# Substitutions in a nanobody against glycine cleavage system protein H

The target is glycine cleavage system protein H from Antrihabitans: MATQNWLTVATSTNYFDVPLRISMMPVVAQQIGAVSAVDLPRVGSVVEAGAQCGVVVSAGESTGLYSPVTGRVTIVNDAVSSDPGLAAADPTGAGWLFAVLPSRG

The starting nanobody, numbered sequentially along its chain: QVQLAETGGGLVQPGGARTLSCAASESVSSMFAVGWYRQAPGKPRELVAEITMGGGLIYGDSLKGRFTISRDNAANTVNLQMNNLAPEDTALYYCNARSFRSGRIYDYWGQGTQVTVSS

All structures and binding effects here are predictions from modelled interfaces, not measurements.

## Round 1: G54K

Lysine replaces G54 in the binder's CDR2. The starting design has no reliable placement on the target, so the glycine has no known partners.

The predicted outcome of G54K is a loss of binding. The variant cannot be placed reliably either, leaving no contacts to explain the change. The starting design remains the baseline.

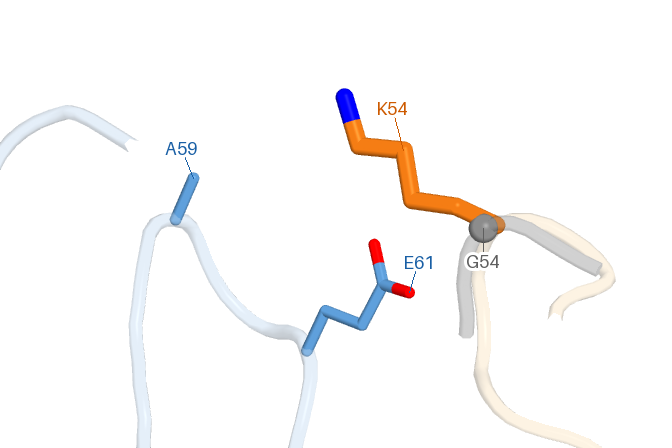
G54K near target A59 and E61, with the old binder laid onto the new pose, the old side chain in gray, the new one in orange and target residues in blue. Throughout, dashed lines are the polar contacts of just the one model drawn; the text counts only contacts that most of the models share.

## Round 2: G103T

Threonine replaces G103 in the binder's CDR3, another glycine without known partners.

For G103T, the computed call is much better. The binder now settles onto the target, although T103 itself only grazes target S36. So little contact hardly explains the gain. Threonine allows fewer backbone conformations than glycine, so it may hold CDR3 in a useful shape. This variant becomes the baseline.

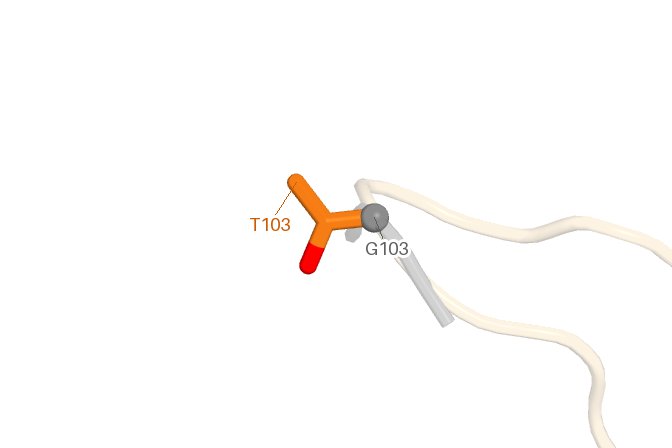
G103T, with no target residue near enough to be drawn.

## Round 3: R98E

The binder's R98, in CDR3, lies against target D39 and R42. It forms a salt bridge with D39 while sitting near the positive charge of R42.

After R98E, the binder is predicted to bind far more loosely, and its placement becomes uncertain. Glutamate might seem to suit target R42, but it gives up the salt bridge and would face D39 with a negative charge, which probably matters more. R98 stays.

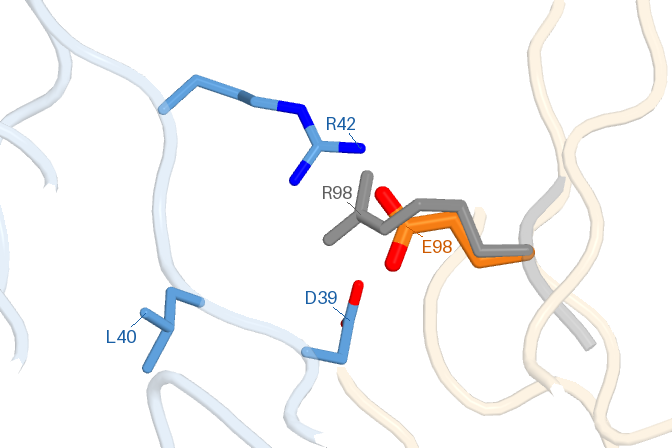
R98E beside target D39, L40 and R42, with the variant laid onto the earlier design's pose.

## Round 4: M53I and D107Y

The binder's M53, in CDR2, just brushes target Q52. Its D107, in CDR3, forms a salt bridge with target R42.

This pair sharply lowers predicted affinity. No dependable binding mode remains. Tyrosine cannot form the salt bridge, and isoleucine adds branching next to the CDR2 backbone, but their effects cannot be separated. Neither is kept.

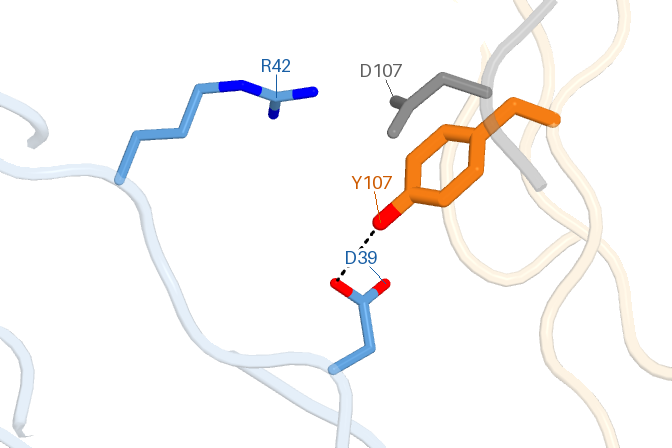
D107Y beside target D39 and R42.

## Round 5: F100W and I105M

Both positions are in the binder's CDR3. F100 rests on target A37 and V57, and I105 lies along target A37, V38 and D39.

In the computational screen, the pair is predicted to weaken binding greatly. The model no longer finds a clear fit. Both replacements are hydrophobic, so shape is the likelier problem: tryptophan is bulkier, and methionine is longer and more flexible. Either could be responsible, and both are dropped.

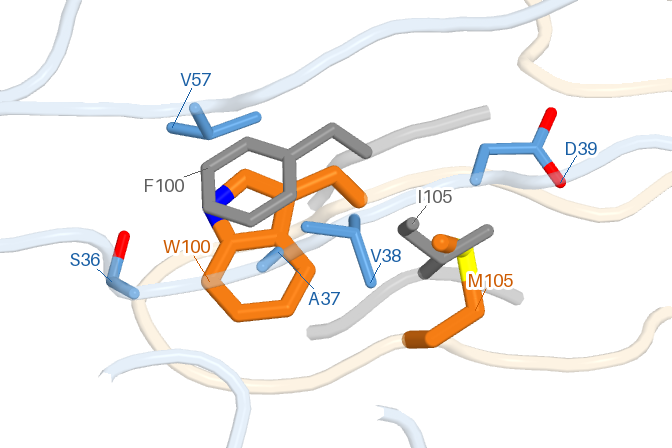
F100W and I105M with target S36, A37, V38, D39 and V57.

## Round 6: Y106R

The binder's Y106, in CDR3, has no consistent partner on the target.

The predicted outcome of Y106R is a large loss of binding. The binder loses its defined position, which direct contacts do not explain. The tyrosine may support the loop's shape, or the added positive charge may be unfavorable. Y106 stays.

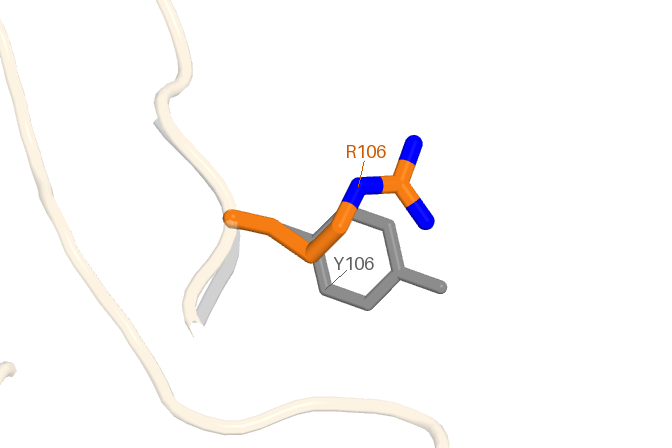
Y106R, with no target residue within drawing range.

## Round 7: T52R and L57F

In the binder's CDR2, T52 hydrogen-bonds to both the backbone and side chain of target Q52 and nestles against Q52 and C53. Binder L57 only skims target V46.

For this pair, the computed call is much worse. The variant has no trustworthy placement. A long arginine is unlikely to reproduce threonine's short-range hydrogen bonds, though the phenylalanine may also contribute. The baseline is unchanged.

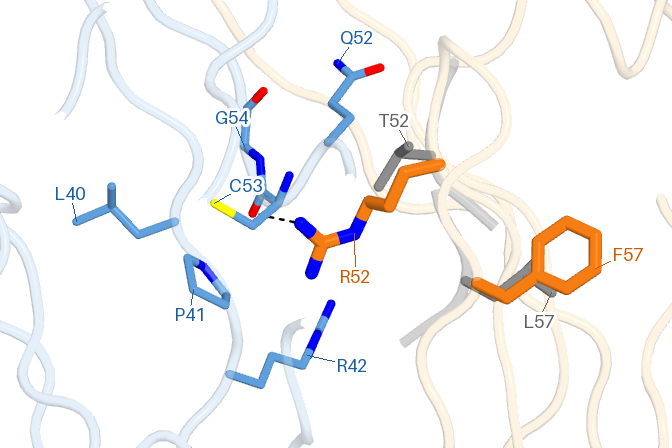
T52R and L57F with nearby target residues including R42, Q52 and C53.

## Round 8: I105R

Arginine replaces the binder's I105, which covers the target strand at A37, V38 and D39.

After I105R, the binder is expected to bind much more loosely. The model cannot dock it with confidence, despite the possible attraction to target D39. Together with round 5, this suggests that a compact hydrophobic side chain suits the strand. I105 stays.

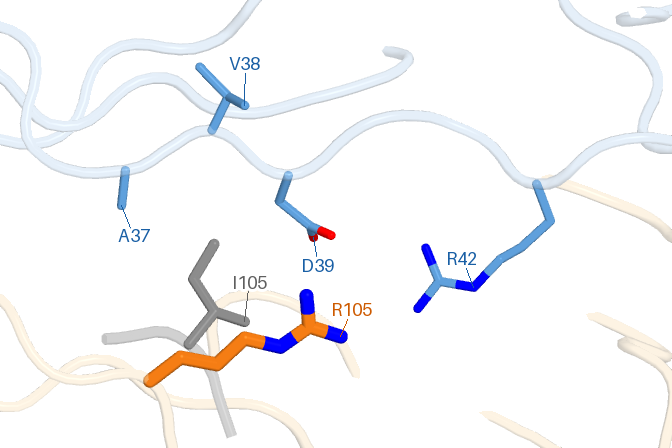
I105R with target A37, V38, D39 and R42.

## Round 9: G54T and D107Q

In the baseline, binder G54 makes a backbone hydrogen bond to target Q52, and binder D107 pairs its charge with target R42.

Together, these substitutions lower predicted affinity. T54 keeps the backbone bond and adds another to Q52, while Q107 trades the salt bridge for a hydrogen bond to R42. Binder F100, T103 and I105 gain contacts with target G60, S36 and V57, respectively. However, binder F32 leaves target D39 and V57, and binder T52 leaves target C53. The losses may outweigh the gains, but neither substitution can be singled out. The pair is set aside.

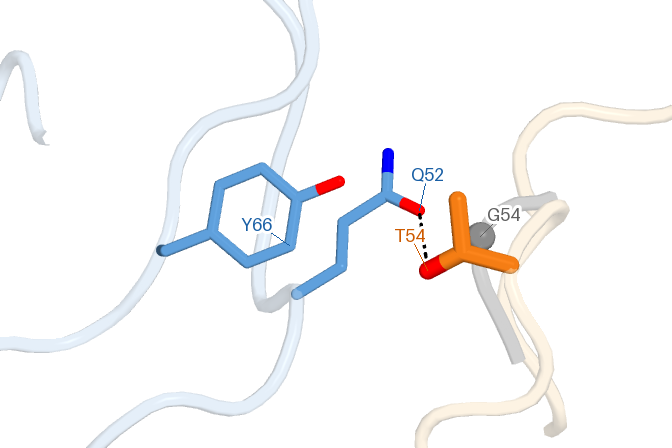
G54T beside target Q52 and Y66.

## Round 10: T52N

Asparagine replaces the binder's T52, which hydrogen-bonds to target Q52 and touches C53.

In the screen, T52N is predicted to weaken binding greatly. N52 still lies against target Q52 and bonds to its backbone, but the side-chain hydrogen bond and the C53 contact disappear. Polarity alone seems insufficient here, and the placement of threonine's hydroxyl and methyl groups probably matters. T52 stays.

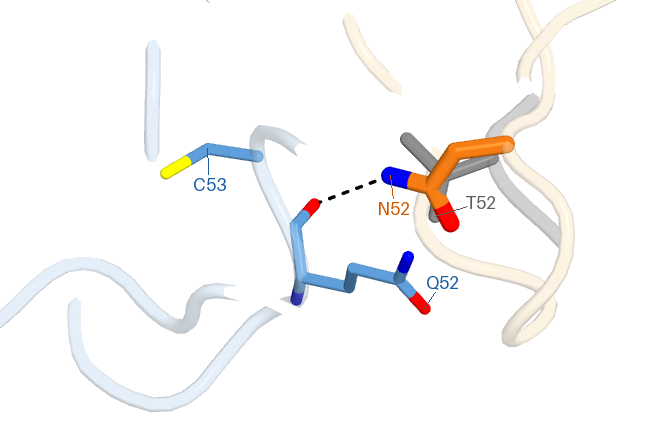
T52N beside target Q52 and C53.

## Round 11: L57Y and R98G

Binder L57 makes only a glancing contact with target V46, while binder R98 forms the salt bridge to target D39.

The predicted outcome of this pair is a large loss of binding. The binding mode becomes unresolved. Glycine removes both arginine's charge and its packing, a plausible cause given round 3, although the tyrosine's effect is unknown. Both are discarded.

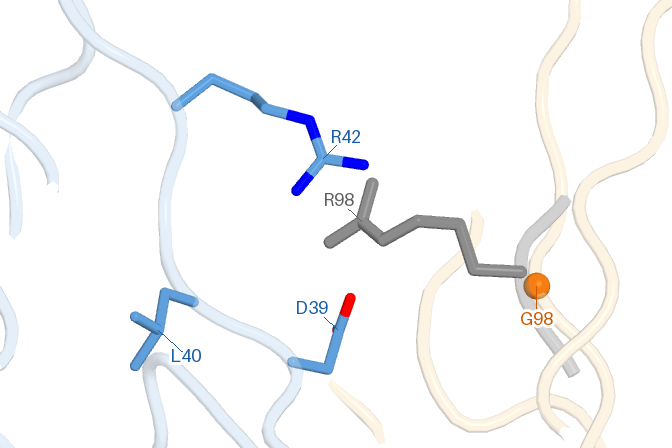
R98G near target D39, L40 and R42, with the variant overlaid on the earlier design's pose.

## Round 12: T52E and R98P

This pair replaces the binder's T52, hydrogen-bonded to target Q52, and its R98, salt-bridged to target D39.

The computed call is much worse. No stable placement emerges. Glutamate lacks threonine's hydroxyl, while proline removes the positive charge and constrains the backbone. Both positions have already proved sensitive in single substitutions, so either could account for the result. The baseline stands.

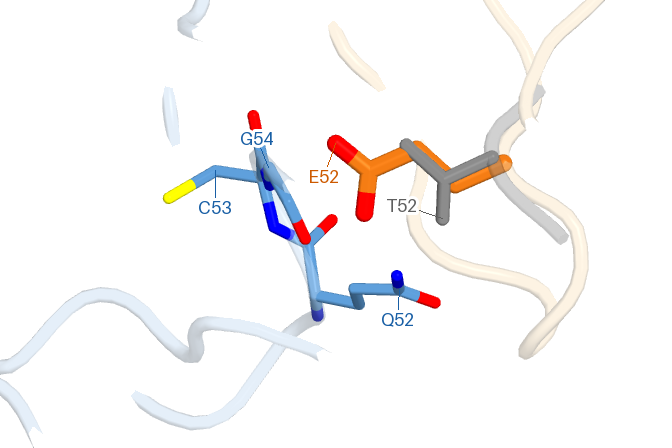
T52E near target Q52, C53 and G54, with the variant laid onto the earlier design's pose.

## Round 13: F32Y and Y106R

The binder's F32, in CDR1, sits against target D39, V55, V57 and S62. Binder Y106 has no regular contact with the target.

After these substitutions, the binder is predicted to bind far more loosely. Its position is again uncertain. Y106R does this by itself in round 6, so the round says little about adding a hydroxyl at position 32. Neither is retained.

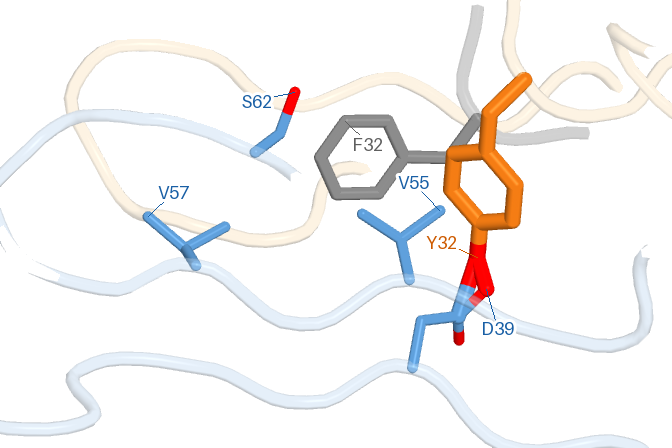
F32Y with target D39, V55, V57 and S62.

## Round 14: R98K

Lysine replaces the binder's R98, preserving the positive charge that faces target D39.

R98K sharply lowers predicted affinity, and the model loses a definite binding mode. Charge alone is evidently not enough. Arginine's longer reach and flat guanidinium group may let it bridge to D39 while lying against target R42, an arrangement that lysine would struggle to copy. R98 stays.

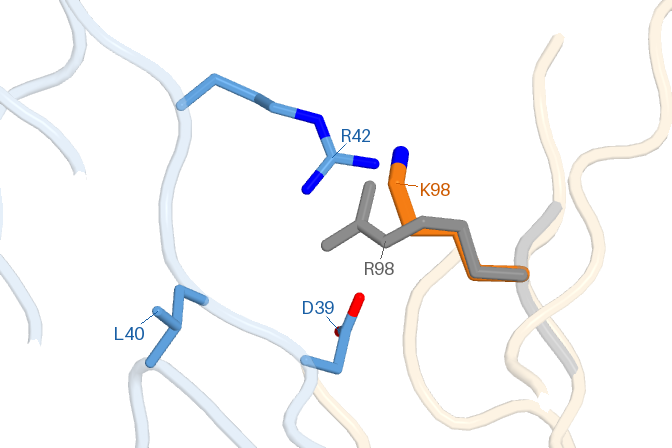
R98K near target D39, L40 and R42, with the variant superimposed on the earlier design's pose.

## Round 15: F100L and D107Q

Binder F100 rests on target A37 and V57, and binder D107 forms the salt bridge with target R42.

In the screen, this pair is predicted to strengthen binding. L100 keeps the V57 contact but leaves A37, and Q107 hydrogen-bonds to R42. Binder T103 gains a backbone hydrogen bond to target S36, and binder I105 reaches V57. Meanwhile, binder F32 loses target D39, and binder L47 and I58 lose target S45.

The smaller leucine may let CDR3 settle more comfortably. D107Q also appears in the weaker variant of round 9, so its partner substitution matters, but neither change is tested alone. Both join G103T in the baseline.

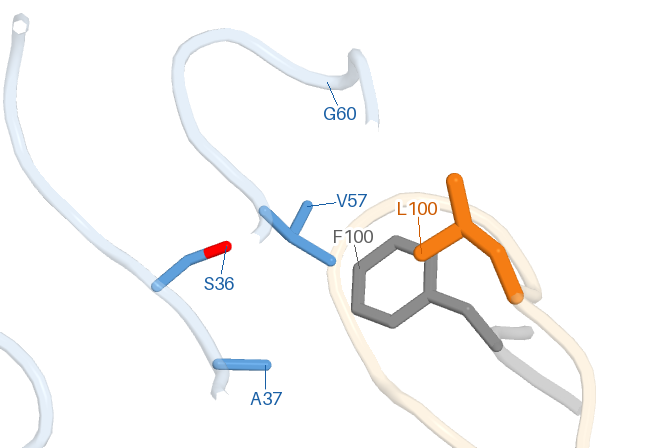
F100L with target S36, A37, V57 and G60.

## Round 16: F32L and G54N

Binder F32 now contacts target V55, V57 and S62. Binder G54 offers only its backbone hydrogen bond to target Q52.

The predicted outcome of this pair is a gain in binding. L32 retains just the V55 contact. N54 keeps the backbone bond, lies against Q52, and adds hydrogen bonds to target Q52 and Y66. Binder M53 gains packing with target V55 and T63, while binder T52 gives up C53 and its bond to the Q52 backbone.

Asparagine's amide appears to suit this polar patch, and the smaller leucine may leave room for M53. The credit cannot be divided, and both enter the baseline.

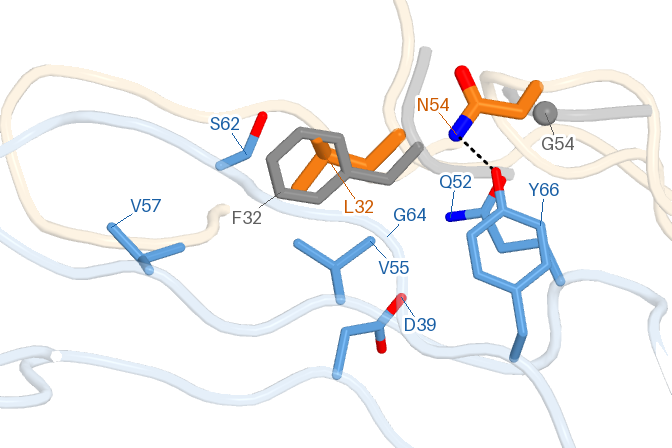
F32L and G54N with target residues including Q52, V55, V57, S62 and Y66.

## Round 17: T52S and L100I

Binder T52 touches and hydrogen-bonds to target Q52. Binder L100 now lies against target V57 and E61.

For this pair, the computed call is much worse. S52 keeps the hydrogen bond but loses the packing, and I100 contacts only V57. Binder M53 comes away from target V55 and T63, and binder N54 loses its backbone bond to Q52. Removing a methyl group and moving a branch are small changes, yet either may shift neighboring residues. Neither is kept.

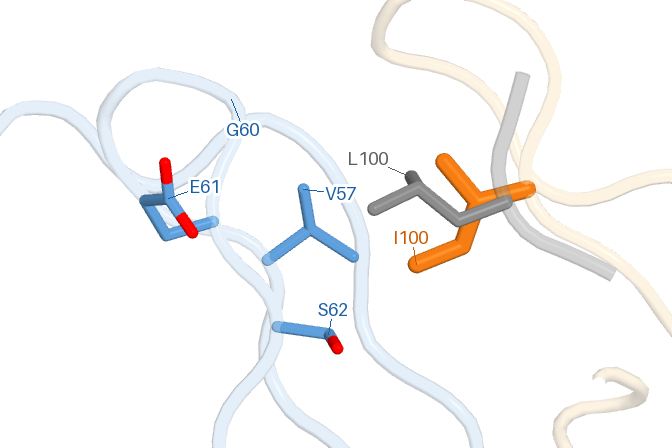
L100I with target V57, G60, E61 and S62.

## The final design

The best design comes from round 16 and carries F32L, G54N, L100 in place of F100, G103T and D107Q. It has a confidently modelled interface and is predicted to bind far better than the start.

Its sequence is: QVQLAETGGGLVQPGGARTLSCAASESVSSMLAVGWYRQAPGKPRELVAEITMNGGLIYGDSLKGRFTISRDNAANTVNLQMNNLAPEDTALYYCNARSLRSTRIYQYWGQGTQVTVSS

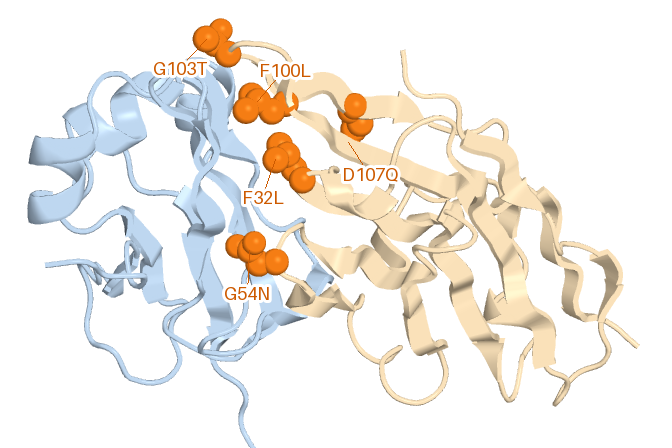
The final complex, with the target in pale blue, the binder in pale orange and the side chains that differ from the start as orange spheres.

## What this target wants from a binder

Along the target strand from S36 to D39, the predictions favor arginine at binder position 98 for the salt bridge to D39, and isoleucine at 105 to cover A37 through D39 and reach V57. Threonine is strongly favored over glycine at 103, possibly for loop shape.

Around target V55 and V57, the best model uses nonaromatic hydrophobic side chains: binder L32, M53 and L100. At target Q52 and Y66, it uses small polar ones, T52 and N54. Target R42 accepts neutral partners, with hydrogen bonds from binder Q107 and Y37 and packing from L47. The preferences at 32, 54, 100 and 107 rest on paired substitutions and are therefore less certain.

Other modelled contacts are never tested by substitution. Binder I58 touches target C53, binder Y59 and D61 make backbone hydrogen bonds with target V46 and G44, and binder D61 and K64 form salt bridges with target R72 and E48.

The predictions argue against replacing binder R98, even with lysine, or T52, even with another small polar residue. They also disfavor arginine at 105 and 106. Throughout, exact side-chain shape appears to matter as much as charge or polarity, and a residue with little direct contact can still decide the predicted fit.